# Antibody mutations against a Clostridium sardiniense BRCT domain-containing protein

The target is a BRCT domain-containing protein from Clostridium sardiniense, possibly just one domain of it. Its site spans helices and neighbouring loops, and the binder is an antibody Fv.

Target: MENNICKNIFDGKVIVFTGTMRESISKMREIAVNYGAKTPKAVSTRTNLVVVGKNPGKKLTKARELRIDVISEDEFWEKLSL

Starting Fv: VH: QVQLQQSGPELVRPGASVKMSCKASGYRLIVVLIHWVKQRPGQALEWIGMIIYFSGSTTLNQKFRGKATLNVDKSSNTAYMQLSSLTSEDSAVYYCARLLPKRGYWGQGTTLTVSS VL: DIQMTQSPASLSASVGETVTITCRASENIGDYLTWYQQKQGKSPQLLVYNAKNLAEGVPSRFSGSGSGTQFSLKINSLQPEDFGGYFCQHDKYFSWTFGGGTKLEVK

A model of the two together, with the target as the first chain:
Amino acid sequence: MENNICKNIFDGKVIVFTGTMRESISKMREIAVNYGAKTPKAVSTRTNLVVVGKNPGKKLTKARELRIDVISEDEFWEKLSL
Amino acid sequence: QVQLQQSGPELVRPGASVKMSCKASGYRLIVVLIHWVKQRPGQALEWIGMIIYFSGSTTLNQKFRGKATLNVDKSSNTAYMQLSSLTSEDSAVYYCARLLPKRGYWGQGTTLTVSS
Amino acid sequence: DIQMTQSPASLSASVGETVTITCRASENIGDYLTWYQQKQGKSPQLLVYNAKNLAEGVPSRFSGSGSGTQFSLKINSLQPEDFGGYFCQHDKYFSWTFGGGTKLEVK
């Protein structure tokens, strides 16, 4: 079986990025969209995942209030390395 | 694990172009982006640019604009780099690479010799 | 553009010695600094990521330190297999900048 790039990893997911990362958040969103995500700026009840860099602020607080899964910048890249 | 297999050595004349490949393989492969790096004998590593596999979007080091062109073939999981208008300054080993938080994946290198 | 200045360019040491290699960034890069080892004729091998974290399989005699603009790689009690090339790198996902390298040679 030939190994293929998995392009559906975030299909159906709503992902919010927040905080300071080693690259711009707009670039991080571009990657997530390429793999099926929607990437709104605000956290809502539709959000499935919040990816946090340094000093994430209010978006992290809201994610925790809504019991949304939270992962680090590095964990986001690790999901893309399976 | 992810493996990056690069195409074989090239011997070319000045003024020509060359196209080299970097094939990604591995169990449940997810390759987001591939970087390309130049290393002349005894010298430091030089970043050429990168390409995002899914979109084909590239970022090039300004030094290599007009020299290097990056492409990807998603159906074969293969990234390509073309170098144009070759001179002796282009003689080097060229690596493709992918960096993950805990692991770095580098191809074995492609040696390019530009000779009259 | 960010510049990475690595020193020393070459270093002679004996097995069992402790050595330190440094890397200076031209501006604050947080902890986004990577160290590699490169043996002659081989591809680079990842040693340290995010300035301080050892990569998988890297012996504990290696350690990385620093943040901002000043970074160090320390190798305690050198082993014969530690001689070779060392590079620092600023990894910004979509662009890379390398230091000039350090050749670590047996005295």

All structures and binding outcomes here are computer predictions, not measurements. Numbering runs sequentially along each chain. Each trial mutates the template, meaning the best design so far, and is compared with it.

## 1. Heavy-chain Pro101Val + light-chain Tyr32Gly

Heavy-chain Pro101 rests on target Asp74, Trp77 and Glu78. Light-chain Tyr32 lies against target Met21 and Arg22 and hydrogen-bonds to Lys54 and Glu73. The predicted hold on the target is neither tighter nor looser, so the template stays.

Valine keeps Asp74 and Trp77, while glycine only grazes Arg22. Rearrangement may compensate: the Arg22 salt bridge passes from light-chain Asp91 to Asp31, and heavy-chain Leu100 reaches Trp77.

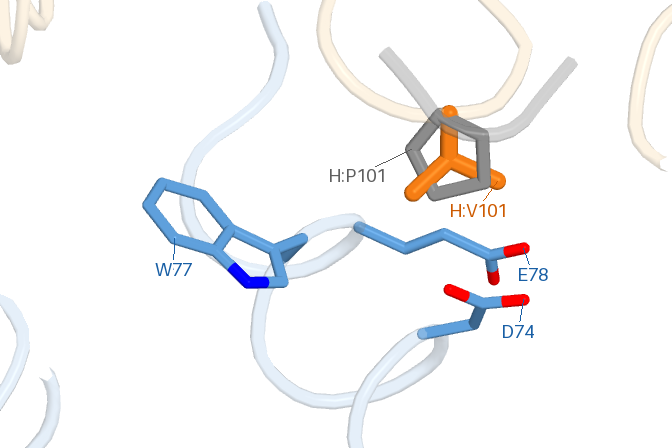
Heavy-chain Pro101Val beside target Asp74, Trp77 and Glu78, with the old side chain gray, the new one orange and the target blue. Each close-up shows one of several predicted models, with close polar atoms joined by dashes; the text follows the consensus of the predictions, so the two can differ.

## 2. Heavy-chain Leu29Gln + Ile30Phe

Leu29 skims target Ile5, Cys6 and Leu82, while Ile30 sits against Cys6, Tyr35, Leu80 and Leu82. After these mutations, the binder is predicted to bind as before, and neither is kept.

Glutamine hydrogen-bonds to target Asn3, and phenylalanine covers a similar hydrophobic patch. Heavy-chain Val31 and Arg98 lose their hydrogen bonds to target Tyr35 and Leu80, perhaps cancelling any gain.

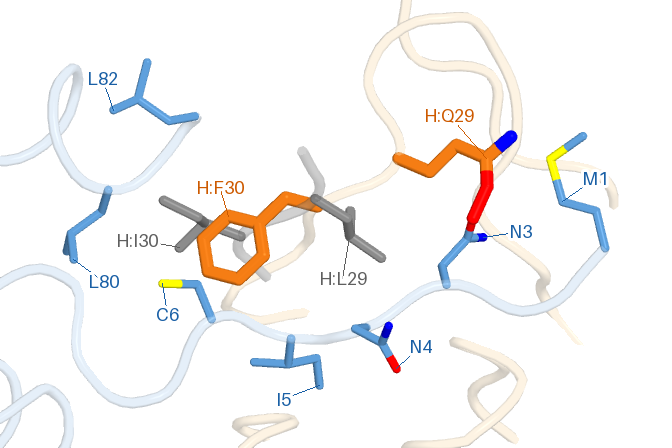
Heavy-chain Leu29Gln + Ile30Phe with target Asn3, Ile5, Cys6, Leu80 and Leu82.

## 3. Heavy-chain Ile30Val + Ser55Gly

Ile30 occupies that same patch, and Ser55 brushes target Glu30 and Asn34. I'd call the pair neutral for predicted binding, leaving the template unchanged.

Valine meets target Leu80, Ser81 and Leu82, and glycine makes no lasting contact. The size of a hydrophobic side chain at heavy-chain position 30 seems to matter little.

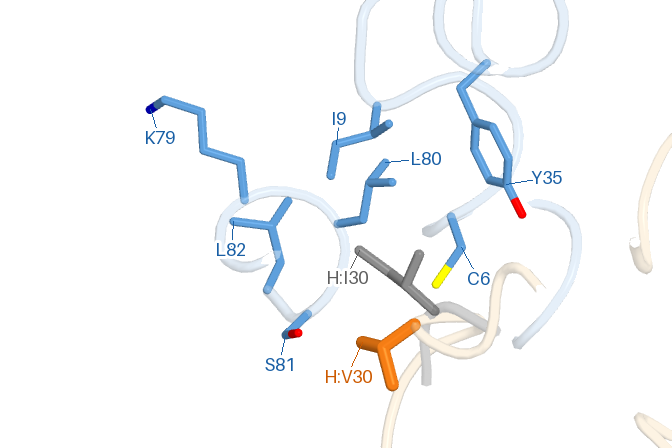
Heavy-chain Ile30Val with target Cys6, Tyr35, Leu80, Ser81 and Leu82.

## 4. Light-chain Asn50Gln + Tyr93His

Asn50 hydrogen-bonds to target Arg22 and Asp74. Tyr93 nestles among target Arg22, Glu23, Met28, Glu73 and Trp77, hydrogen-bonding to Arg22, Glu73 and Trp77. The predicted hold becomes far looser, and the pair is dropped.

The complex cannot be modelled reliably, so the new contacts are unknown. Glutamine may overshoot asparagine's partners, or histidine may fall short of tyrosine's.

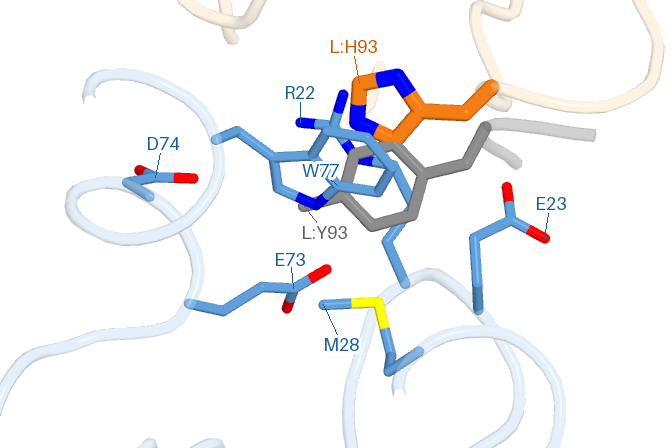
Light-chain Tyr93His with target Arg22, Glu23, Met28, Glu73 and Trp77.

## 5. Heavy-chain Tyr27Ser + Val32Lys

Tyr27 grazes target Leu82, and Val32 sits among Ile31, Tyr35, Trp77 and Leu80. With these mutations the binder is expected to bind more loosely, so the template stands.

No dependable binding arrangement emerges. Burying lysine's charge in hydrophobic surroundings is a plausible cost, though losing the tyrosine could also unsettle the loop.

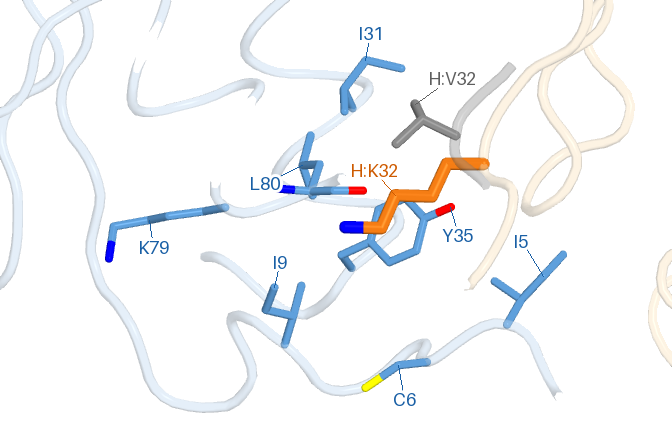
Heavy-chain Val32Lys laid onto the earlier design's pose, near target Ile31, Tyr35 and Leu80.

## 6. Heavy-chain Ile30Asn + light-chain Gly30Tyr

Heavy-chain Ile30 contacts target Cys6, Tyr35, Leu80 and Leu82, while light-chain Gly30 has no regular partner. I'd call this a winner for predicted binding, and it becomes the template.

Asparagine hydrogen-bonds to the target's Leu80 backbone and pairs main chain to main chain with Ser81. Tyrosine adds packing against target Thr20 and Lys54. Either could explain the gain, which comes despite heavy-chain Val32 leaving target Ile31 and Trp77.

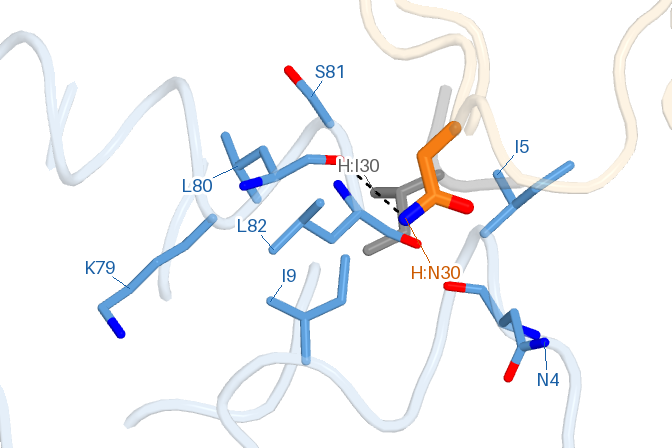
Heavy-chain Ile30Asn with target Leu80, Ser81 and Leu82.

## 7. Heavy-chain Ile52Glu + light-chain Tyr32Trp

Heavy-chain Ile52 now only skims target Ile31. Light-chain Tyr32 lies against target Met21, Arg22 and Lys54 and hydrogen-bonds to the Thr20 backbone. The predicted hold is tighter, and both mutations carry forward.

Tryptophan gives up that bond but spreads across Thr20, Met21, Arg22 and Lys54, while glutamate just brushes target Tyr35. The broader ring may help, but it is not tested alone, and glycine was tolerated here in trial 1.

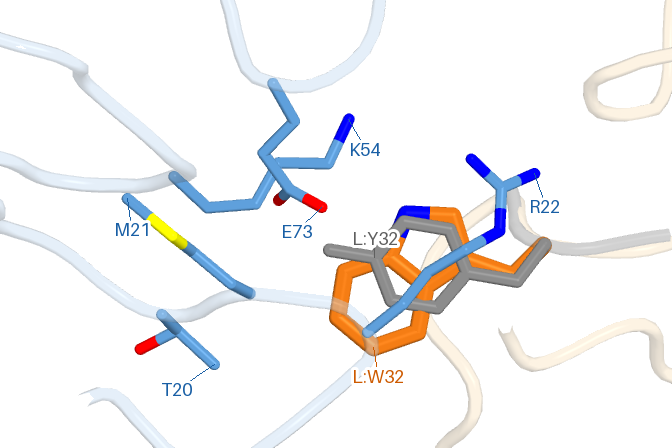
Light-chain Tyr32Trp with target Thr20, Met21, Arg22 and Lys54.

## 8. Heavy-chain Leu29Trp + light-chain Asp31Phe

Heavy-chain Leu29 grazes target Asn3, and light-chain Asp31 forms a salt bridge with target Lys54. After these mutations, predicted binding is looser, and both are discarded.

The new tryptophan hardly reaches target Cys6. Phenylalanine leans on Lys54, which light-chain Trp32 no longer contacts. Losing the charge pair is the likelier cause.

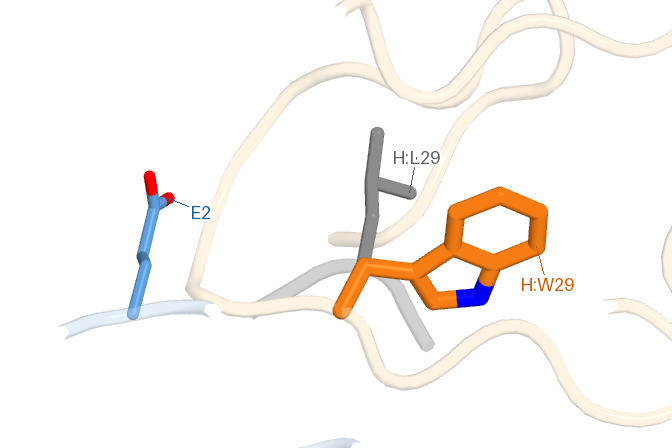
Heavy-chain Leu29Trp with target Glu2.

## 9. Heavy-chain Val32Ile + Phe54Tyr

In this template, Val32 touches target Trp77, and Phe54 rests on Ile5 and Tyr35. I'd call the pair neutral for modelled binding, and it is not kept.

Isoleucine holds no consistent contact, and tyrosine shifts to target Lys7. Both mutations are conservative, and the lost packing appears dispensable.

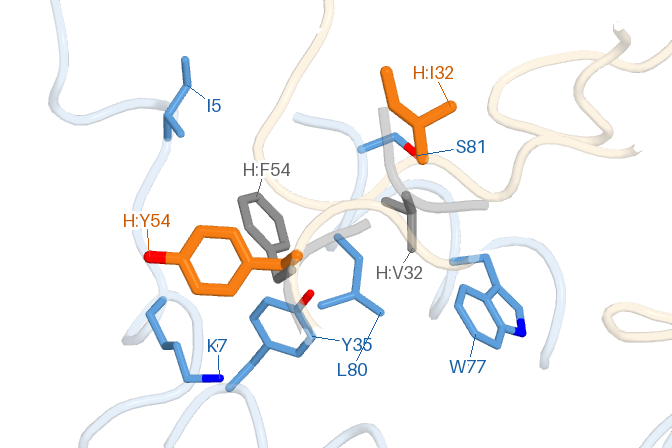
Heavy-chain Val32Ile + Phe54Tyr with target Ile5, Lys7, Tyr35 and Trp77.

## 10. Heavy-chain Phe54Tyr + light-chain Tyr30Arg

Heavy-chain Phe54 again starts on target Ile5 and Tyr35, and light-chain Tyr30 covers target Thr20 and Lys54. The predicted hold is looser, so the template remains.

The new tyrosine contacts Lys7, Asn34 and Tyr35, while arginine keeps only Lys54. Since Phe54Tyr was tolerated in trial 9, suspicion falls on arginine, which loses Thr20 and sets one positive charge beside another.

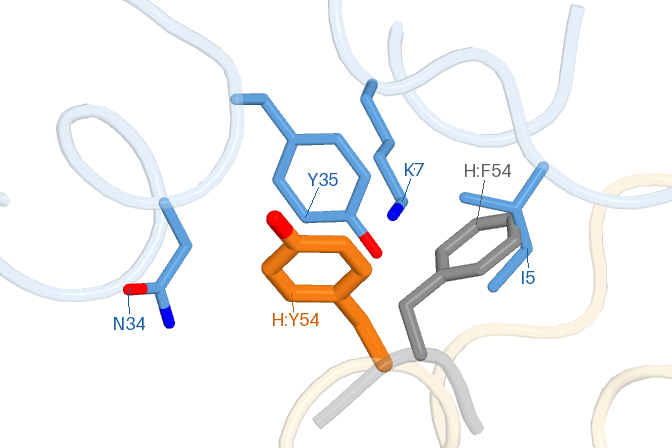
Heavy-chain Phe54Tyr with target Ile5, Lys7, Asn34 and Tyr35.

## 11. Heavy-chain Leu29Phe + Leu100Ile

Leu29 skims target Asn3, and Leu100 lies against Trp77. After these mutations, the binder is predicted to bind tighter, making this the new template.

Phenylalanine only brushes target Asn3 and Ser81. Isoleucine moves to Ser81 and Leu82, and heavy-chain Pro101 picks up target Glu78. CDR-H3 may seat better against the target's C-terminal end, but neither mutation can be credited alone.

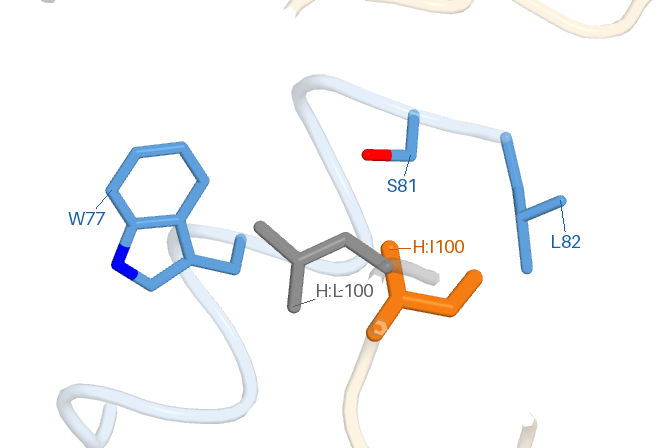
Heavy-chain Leu100Ile with target Trp77, Ser81 and Leu82.

## 12. Heavy-chain Arg28Asn + Gly104Lys

Arg28 makes a backbone hydrogen bond with target Asn3, and Gly104 has no stable contact. I'd call these neutral for predicted binding, and the template stays.

Asparagine grazes target Asn3 and Leu82, and lysine finds no partner. New hydrogen bonds, from heavy-chain Leu99 to target Trp77 and light-chain Tyr93 to target Asp74, may offset lost CDR-H3 packing against Ser81 and Glu78.

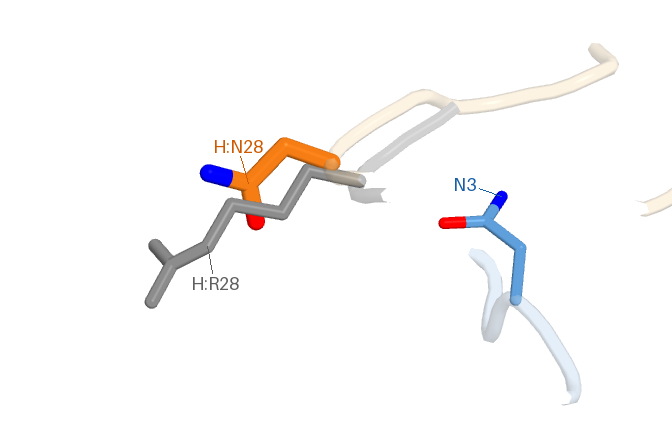
Heavy-chain Arg28Asn with target Asn3.

## 13. Heavy-chain Arg98Leu + Ile100Leu

Arg98 hydrogen-bonds to target Ser81, and Ile100 contacts Ser81 and Leu82. The computed hold is essentially unchanged, so neither mutation is adopted.

Leu98 disengages, Leu100 keeps Ser81, and heavy-chain Asn30 gains a hydrogen bond to the target's Cys6 backbone. The arginine looks dispensable, and isoleucine alone may not explain trial 11.

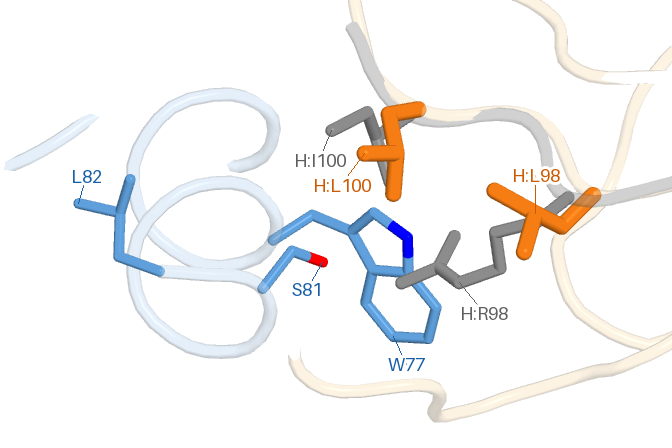
Heavy-chain Arg98Leu + Ile100Leu with target Trp77, Ser81 and Leu82.

## 14. Light-chain Asn50Leu + Phe94Leu

Asn50 hydrogen-bonds to target Arg22 and Asp74, and Phe94 lies along Glu23, Lys27 and Ile31. With this pair the binder is expected to bind far more loosely, and it is rejected.

Leu94 retains phenylalanine's partners, but Leu50's side chain cannot hydrogen-bond and scarcely reaches either of asparagine's. Light-chain Tyr93 also loses target Met28 and its bond to Glu73. Together with trial 4, this points toward Asn50, though it is never mutated alone.

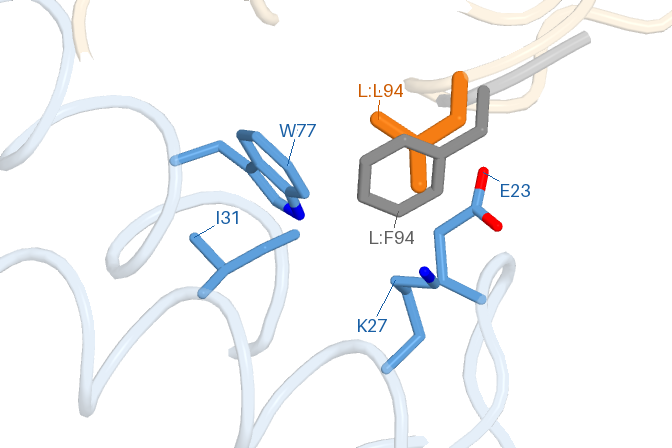
Light-chain Phe94Leu with target Glu23, Lys27, Ile31 and Trp77.

## 15. Heavy-chain Asn30Lys + Glu52Ala

Asn30 touches target Ile5 and hydrogen-bonds to the Leu80 and Ser81 backbone, while Glu52 now rests on target Ile31. I'd call this a loser for predicted binding, so the template holds.

Lysine engages only target Leu82, including its backbone. Alanine loses contact, and heavy-chain Phe54 leaves target Lys7. Lysine may be too long to reproduce asparagine's bonds, although the lost packing could matter too.

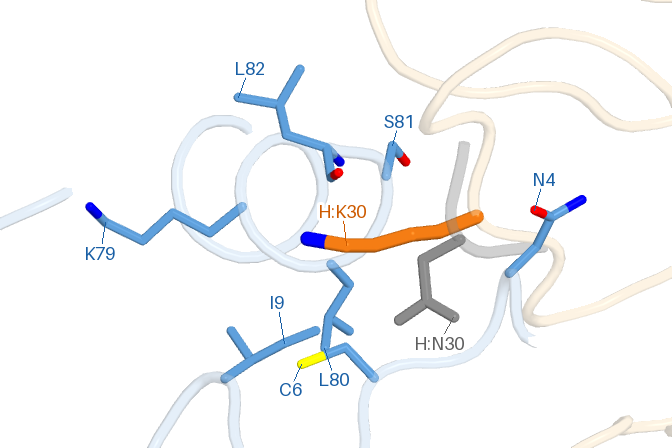
Heavy-chain Asn30Lys with target Leu80, Ser81 and Leu82.

## 16. Heavy-chain Lys102Leu + light-chain Tyr93Asp

Heavy-chain Lys102 skims target Glu78. Light-chain Tyr93 fills the space among target Arg22, Glu23, Met28, Glu73 and Trp77, hydrogen-bonding to the last two. The predicted hold is looser, and the pair is dropped.

Leucine gains packing against target Asp74 and Glu78, but aspartate makes only a main-chain hydrogen bond with Arg22. Removing the ring and bringing a negative charge near the target's glutamates probably outweighs that gain.

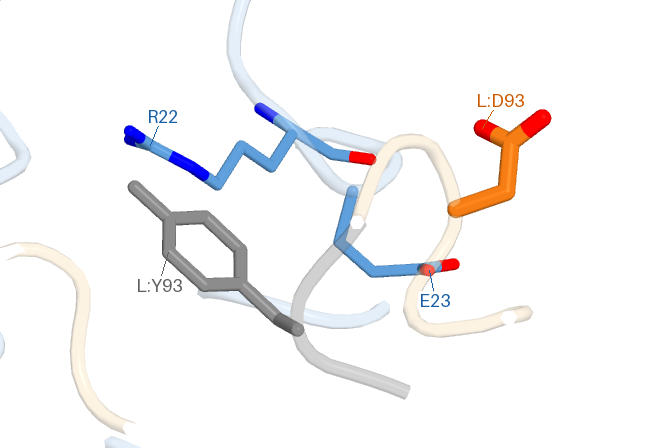
Light-chain Tyr93Asp near target Arg22 and Glu23, with the old binder laid onto the new pose.

## The resulting design

The best design comes from trial 11 and carries heavy-chain Leu29Phe + Ile30Asn + Ile52Glu + Leu100Ile and light-chain Gly30Tyr + Tyr32Trp. It is predicted to bind far better than the starting Fv, with a confidently modelled interface.

Final Fv: VH: QVQLQQSGPELVRPGASVKMSCKASGYRFNVVLIHWVKQRPGQALEWIGMIEYFSGSTTLNQKFRGKATLNVDKSSNTAYMQLSSLTSEDSAVYYCARLIPKRGYWGQGTTLTVSS VL: DIQMTQSPASLSASVGETVTITCRASENIYDWLTWYQQKQGKSPQLLVYNAKNLAEGVPSRFSGSGSGTQFSLKINSLQPEDFGGYFCQHDKYFSWTFGGGTKLEVK

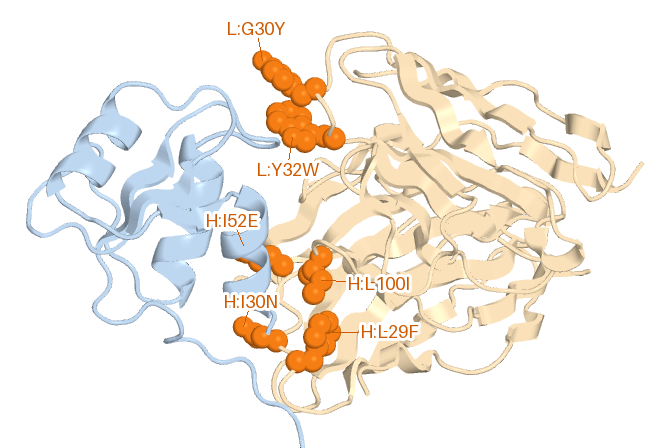
The whole final complex, with the target pale blue, the binder pale orange and side chains that differ from the start as orange spheres.

## What the predictions favor

The light chain appears to carry the most sensitive contacts. The predictions favor tyrosine at light-chain 93, reaching target Glu73 and Trp77, and asparagine at 50, bridging target Arg22 and Asp74. Around target Thr20 and Lys54, they favor aromatic rings at light-chain 30 and 32, with an acidic residue between them.

On the heavy chain, they favor a short polar side chain at 30 for the target's Leu80 and Ser81 backbone, and hydrophobic residues at 32 and 100. Heavy-chain 28, 55, 98 and 104 seem more forgiving.

Avoid replacing light-chain Asn50 or Tyr93, removing the negative charge or adding a positive one beside target Lys54, and placing lysine at heavy-chain 30 or 32. Every mutation was modelled as part of a pair, so each of these preferences is an inference.